The binder covered a broad stretch of β-sheet on the TATA-box-binding protein of flowering plants, a surface of exposed hydrophobic side chains bordered by lysines and arginines. It was a 73-residue minibinder that laid a short strand alongside one of the target's strands and set three helices against the sheet.

Target sequence: MQNTIPRYAWDASDSAAVSGSNLLVYKITPQRFAAVIMRIREPKTTALIFASGKMVCTGAKSEQQSKLAARKYARIIQKLGFPAKFKDFKIQNIVGSCDVKFPIRLEGLAYSHGAFSSYEPELFPGLIYRMKQPKIVLLIFVSGKIVITGAKVRDETYTAFENIYPVLTEFRKNQQW

Starting binder: MEDYIFSDNLEVALILLRFIEKEGSKKERKKARKLLKFVERPSLSDEDKKAVIYLAYIGYENGIMDPYDDDDE

The two are predicted to dock like this:
């Protein structure tokens, strides 16, 4: 299985060698990474392709679009002459977001829920909340915007939001509504 | 709720953040450098690091500098 993919398809200067105006190819840290970045505009996504032959597709806005994009990248690789196969597609991490539409007292939340929380606003403006059931990391912002990460299925995202919502309402800020 | 699909692999997340550091606008590169320092803190789990990185990447992809920073949108 260990395949070494030729570099000419990986160099950003060679992006035109993979026909189509919707393809951009970049390389980053080539000394430490045997990986290439490809990007397509539809679905708008970014693929990381490793020397092992594994590919990671990121940035799709649904499972269906992620799968479609992964198939497009596999076809591009096949057209370059590599025996690529579309195999073992797996959704690994769903990142969702929502807005409760009220501001939140992050210092109070962090103090009250210190076992779950990290909040260092000089370094990162959001409170990092580590929920155990489901196992989810949430980013909570003063504005009331919430990011929910780490879900393997969408239901975990909804459950995490349902679990955090009472906590958010308890720490509603001085009401700049 | 908008969903985005990412990897569970922290190294993938770090590659994406360094991609922003290299290919972003001047402001985007500055934010990426600051975040690269933040995620080196030993108190952060791999899941914490992925959470903050993927938020930054979503902002970069959508042209939003601070997508969930303040209520000034």
């Amino acid at each position: 299985m260990q395949n070494t993919i030729p570099r000419y398809a990986w160099d950003a200067s060679d992006s035109a060698a993979v026909s189509g105006s919707n393809l951009l190819v970049y390389k980053i840290t080539p000394q430490r990474f045997a990986a290439v970045i490809m990007r397509i505009r539809e679905p708008k996504t970014t693929a990381l392709i490793f020397a092992s032959g594994k590919m990671v597709c990121t940035g799709a806005k649904s499972e269906q679009q992620s799968k479609l994009a992964a198939r497009k990248y596999a076809r591009i690789i096949q057209k370059l002459g590599f025996p690529a196969k579309f195999k073992d597609f797996k959704i690994q991490n769903i990142v969702g977001s929502c807005d409760v539409k009220f501001p939140i007292r992050l210092e109070g939340l962090a103090y009250s829920h210190g076992a779950f929380s990290s909040y260092e606003p000089e370094l990162f403006p959001g409170l990092i909340y580590r929920m155990k059931q489901p196992k989810i990391v949430l980013l909570i912002f003063v504005s009331g915007k919430i990011v929910i990460t780490g879900a393997k299925v969408r239901d975990e995202t909804y459950t995490a939001f349902e679990n955090i919502y009472p906590v958010l309402t308890e720490f509603r800020k001085n009401q700049q509504w | 709720m908008e969903d985005y699909i990412f990897s569970d692999n922290l190294e993938v997340a770090l590659i994406l953040l360094r991609f922003i550091e290299k290919e972003g606008s001047k402001k985007e590169r500055k934010k990426a450098r600051k975040l690269l320092k933040f995620v080196e803190r030993p108190s952060l789990s791999d899941e914490d690091k992925k959470a903050v990185i993927y938020l930054a990447y979503i902002g970069y992809e959508n042209g939003i500098m601070d997508p969930y920073d303040d209520d000034d949108e």

All structures here were modelled, and every change in binding was a computed estimate rather than a measurement. Each candidate was built on the current lead, the best design up to then, and compared with it. Edits always refer to binder residues.

The first candidate combined E2→A, F6→A and L35→N, and predicted affinity fell. Both strand positions kept their backbone hydrogen bonds, but alanine could not reach target T58 and V95 as F6 had. In the second helix, N35 only grazed target F124, where leucine had rested. Lost hydrophobic contact was a plausible cause, though no single edit could be blamed.

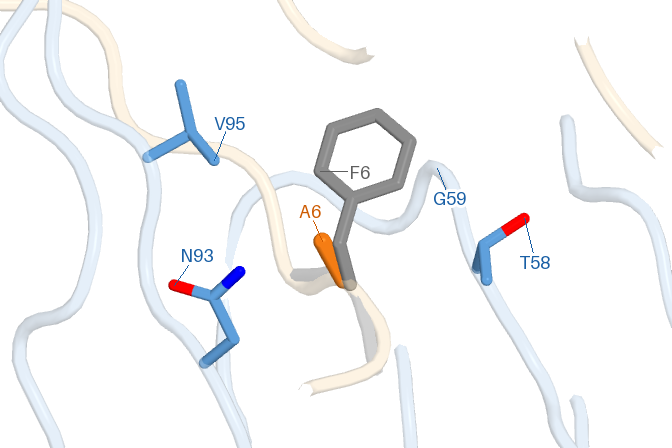
F6→A near target T58, N93 and V95, with the old side chain gray, the new one orange and target residues blue. Only one of the repeated predictions is pictured each time, with dashes for its possible hydrogen bonds; the text goes by what most predictions agree on, which may be fewer bonds.

V52→N, in the third helix, lowered predicted affinity. Valine had sat against the ring of target F124, whereas asparagine met target I28 in a repositioned binder, and binder L35 lost F124 too. A polar amide probably suited this aromatic patch poorly. The starting design remained the current lead.

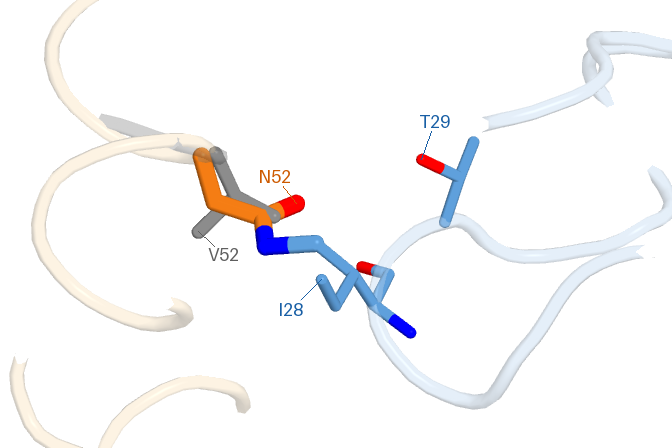
V52→N near target I28 and T29, with the old binder overlaid on the new pose.

With D3→I, in the strand, predicted affinity rose. Aspartate had touched target I94 and formed a salt bridge with target R154. Isoleucine gave up that bridge but lay against both residues. Its branched, nonpolar side chain favors β-strands and may have been worth more here than the charge pair. This candidate became the current lead.

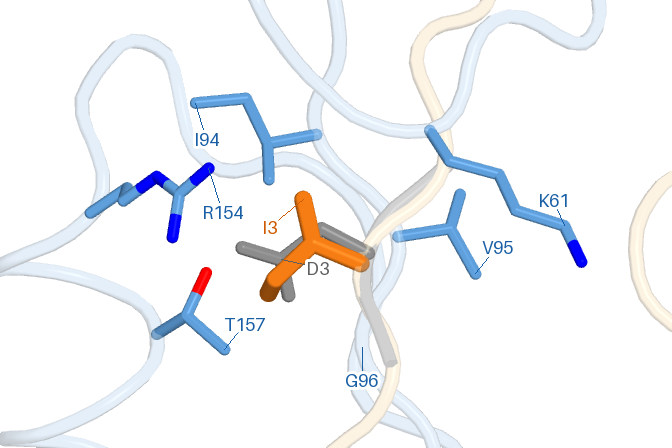
D3→I among target K61, I94, V95 and R154.

Y54→N, in the third helix, brought predicted affinity down. Asparagine kept tyrosine's contact with target V95 and added a hydrogen bond to target N93, but binder F6 lost target T58 and binder V52 lost target L139. The new bond apparently did not make up for removing a large ring from the interface.

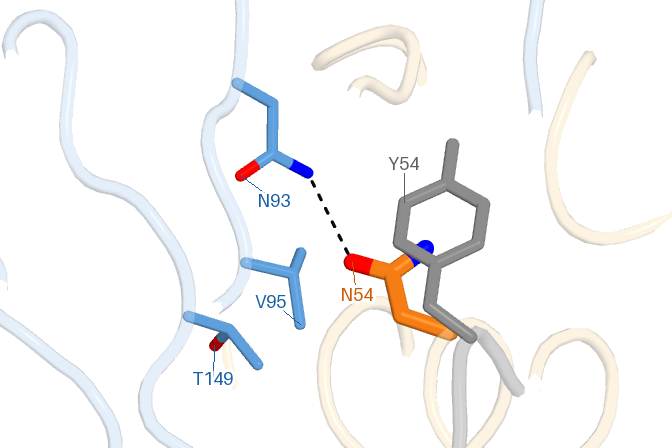
Y54→N beside target N93, V95 and T149.

The next candidate carried I5→L, E47→Q and D48→I, and its predicted affinity dropped. Leucine preserved the strand's backbone bonds to target G59 and A60, trading contacts with target E63 and S66 for I94. In the third helix, both Q47 and I48 settled against target V137, but the salt bridge from D48 to target R130 disappeared. Either that loss or the altered strand fit could have been responsible.

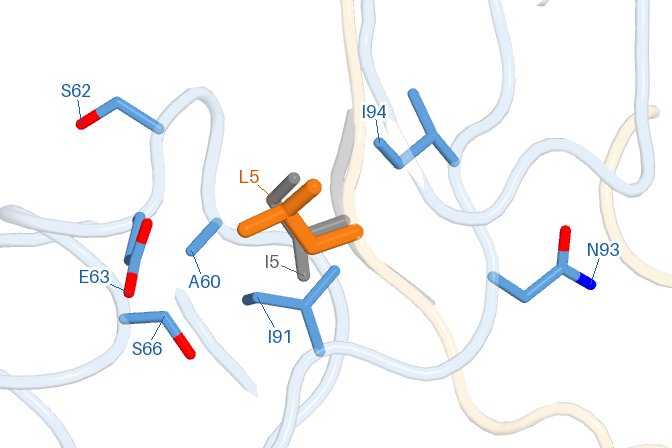
I5→L among target A60, S62, E63, S66, I91 and I94.

Together, K49→R, M65→F and Y68→L left predicted affinity essentially unchanged. Position 49, in the third helix, stayed clear of the target. In the tail, F65 kept target K145 while releasing S97 and V147, and L68 met target F124 and P125 as tyrosine had. The tail seemed to accept different hydrophobic shapes, and the edits were not kept.

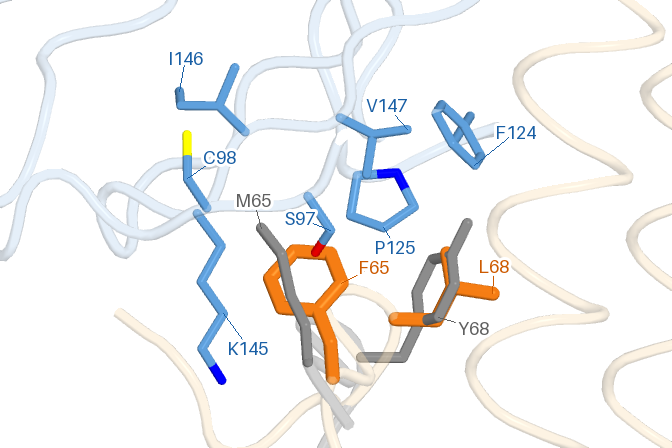
M65→F and Y68→L near target S97, F124, P125, K145 and V147.

M1→L, E47→F and M65→F sent predicted affinity sharply down. The complex could no longer be modelled reliably, so the new contacts were unknown. Binder M1 had nestled among target G96, C98, T157, Y158 and F161, while E47 had only brushed target V137. Since M65→F had been tolerated in the previous combination, suspicion fell more on the other two edits.

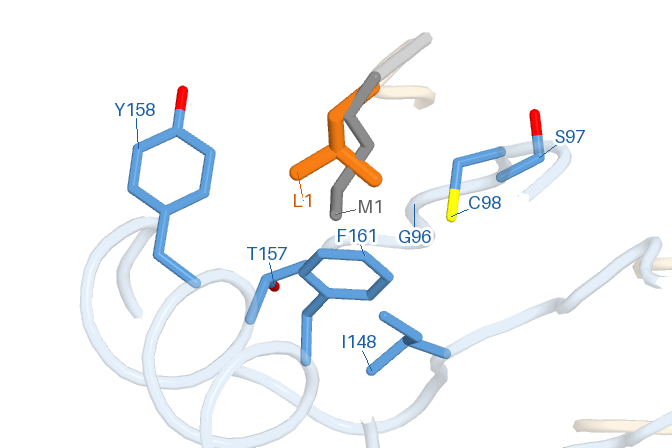
M1→L near target G96, C98, T157, Y158 and F161.

Predicted affinity rose with Y4→M. The strand kept its backbone bond to target V95, while the side chain moved from target K61 to G59. Binder M1 also gained target I148, and binder I5 exchanged target E63 for I94. A slimmer, flexible side chain may have let the strand seat more closely. The current lead now carried D3→I and Y4→M.

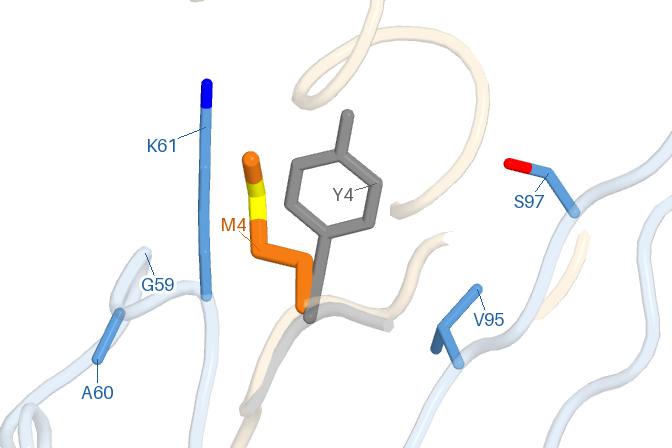
Y4→M beside target G59, K61 and V95.

The combination of M1→N, S7→N and F19→T caused a large fall in predicted affinity. No dependable bound arrangement emerged. In the current lead, M1 had occupied its largely hydrophobic pocket, S7 in the loop after the strand had hydrogen-bonded to target Q92 and N93, and F19 in the first helix had covered target Y26, I37 and R39. Their separate effects could not be told apart.

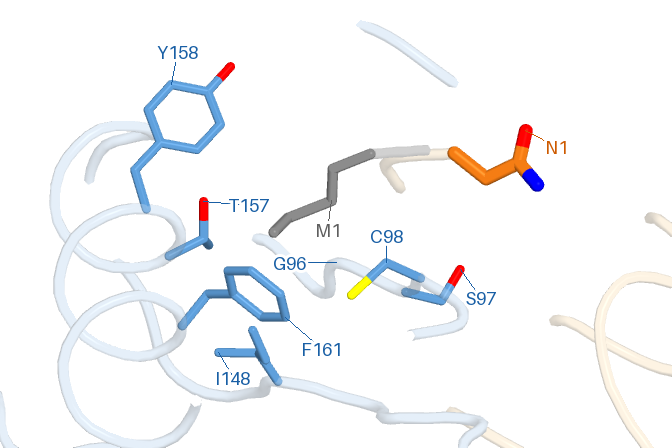
M1→N near target C98, I148, Y158 and F161, with the variant overlaid on the earlier design's pose.

Predicted affinity also fell steeply with V12→I, V52→P and Y57→F. In the first helix, I12 added target L48 and F50 to valine's contact with V56. P52 still touched target F124 and L139, but proline can distort a helix, and neighboring binder A51 lost target V137. F57, also in the third helix, lacked the hydroxyl that had bonded to target T46. The last two edits were the likelier culprits, though neither was tested alone.

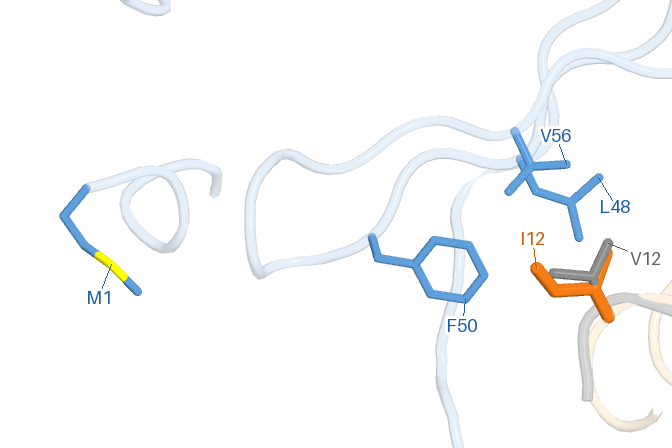
V12→I near target L48, F50 and V56.

R18→S, E23→N and L55→R together raised predicted affinity. In the first helix, position 18 lost its faint contact with target R32 and F33, and position 23 drew back from target Y26. In the third helix, arginine retained leucine's contacts with target L139, F141 and V147, presumably through its long hydrocarbon stem. These contacts did not explain the gain. All three edits passed into the current lead.

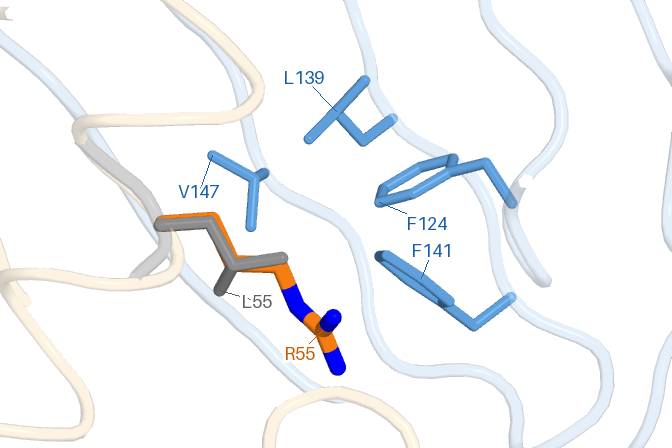
L55→R near target F124, L139, F141 and V147.

F19→A made little difference to predicted affinity. Alanine lost the ring's contacts with target Y26 and R39 and scarcely reached I37, while binder Y57 gained a hydrogen bond to R39, perhaps in compensation. The ring appeared dispensable, which made F19→T a less likely cause of the earlier steep fall. The current lead kept F19.

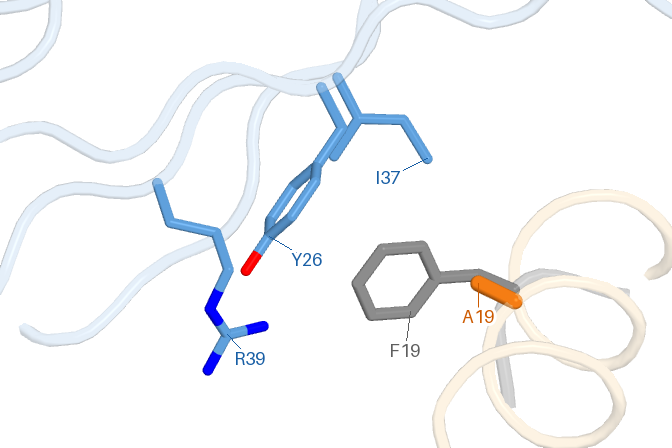
F19→A facing target Y26, I37 and R39.

Predicted affinity held steady when S18→R restored the original arginine. Neither residue engaged the target consistently. This suggested that the earlier gain had come from E23→N, L55→R or both. Serine stayed.

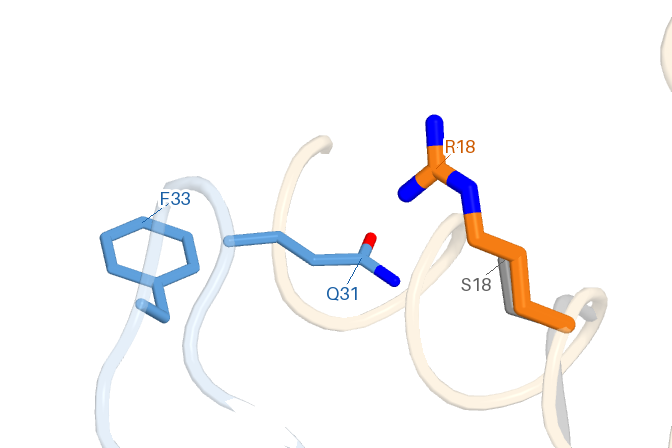
S18→R near target Q31 and F33.

I64→S, in the tail, left predicted affinity about level. Neither isoleucine nor serine made lasting contact with the target, which probably explained the indifference. The edit was set aside.

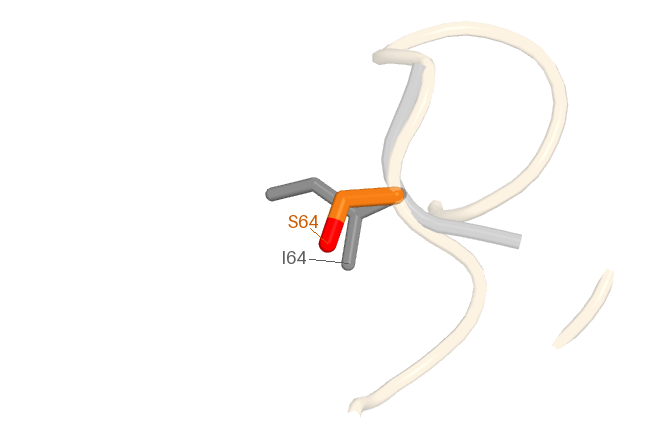
I64→S, with no target residue close enough to be drawn.

With R41→W, in the loop after the second helix, predicted affinity plunged. Arginine had leaned on target L123, but tryptophan found no stable partner. The binder moved, separating its E11 from target F33 and its Y68 from target P125. The bulky ring may have been incompatible with the original placement, or the positive charge may have mattered.

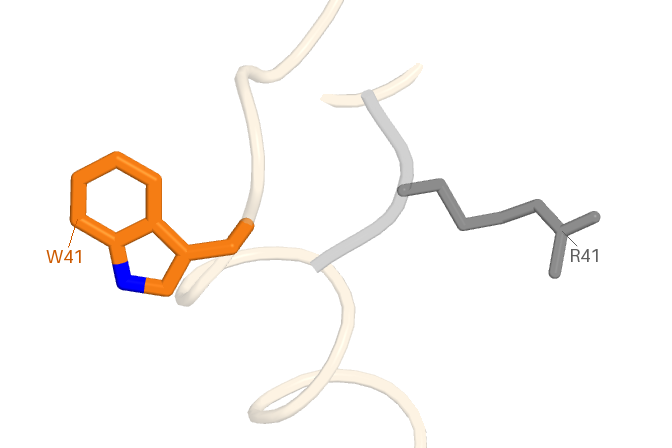
R41→W, with the old binder overlaid on the new pose and no target residue close enough to be drawn.

V12→P had no appreciable effect on predicted affinity. Proline kept target F50 and V56, and binder L16 picked up the contact with target L48 that position 12 had lost. Proline is often tolerated near the start of a helix, which may have applied here. Valine was retained.

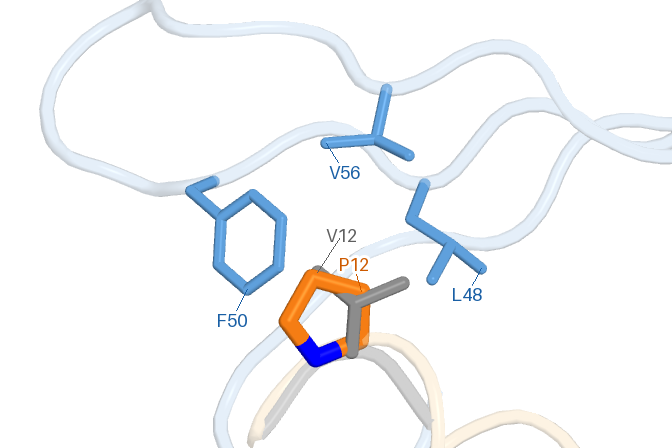
V12→P against target L48, F50 and V56.

D8→E, in the loop after the strand, likewise left predicted affinity where it was. Glutamate reproduced aspartate's backbone bond and side-chain contact with target Q92, along with the salt bridge to target K152. The extra length apparently added nothing, and the current lead stood.

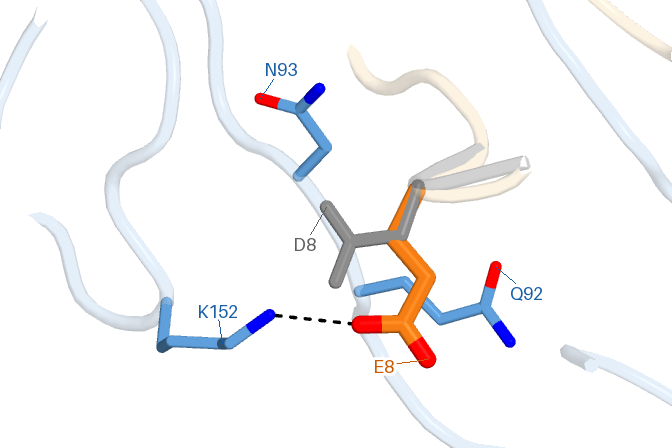
D8→E beside target Q92, N93 and K152.

The best design overall carried D3→I, Y4→M, R18→S, E23→N and L55→R, and its predicted affinity was far above that of the starting binder.

Final binder: MEIMIFSDNLEVALILLSFIEKNGSKKERKKARKLLKFVERPSLSDEDKKAVIYRAYIGYENGIMDPYDDDDE

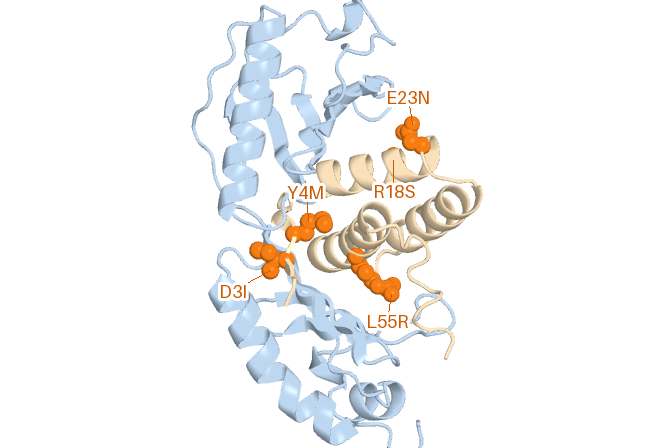
The final complex, with the target pale blue, the binder pale orange and side chains that differ from the start as orange spheres.

On this target, the predictions favor a binder strand paired through its backbone with target G59, A60, N93, V95 and S97, carrying nonpolar side chains: isoleucine at 3 and methionine at 4. Along the third helix, they favor valine at 52 against target F124 and tyrosine at 54 over V95, with arginine at 41 in the preceding loop. Evidence from combined edits more tentatively supports keeping binder M1 in its pocket, I5 and F6 in the strand, D48 paired with target R130, Y57 bonded to target T46, and a long side chain at 55.

Binder positions 12, 18, 19 and 64 accepted the single substitutions tried, as did position 8 with its negative charge preserved. The predictions argue against asparagine at 52 or 54 and tryptophan at 41 and, less certainly, against replacing M1 or putting proline inside the third helix.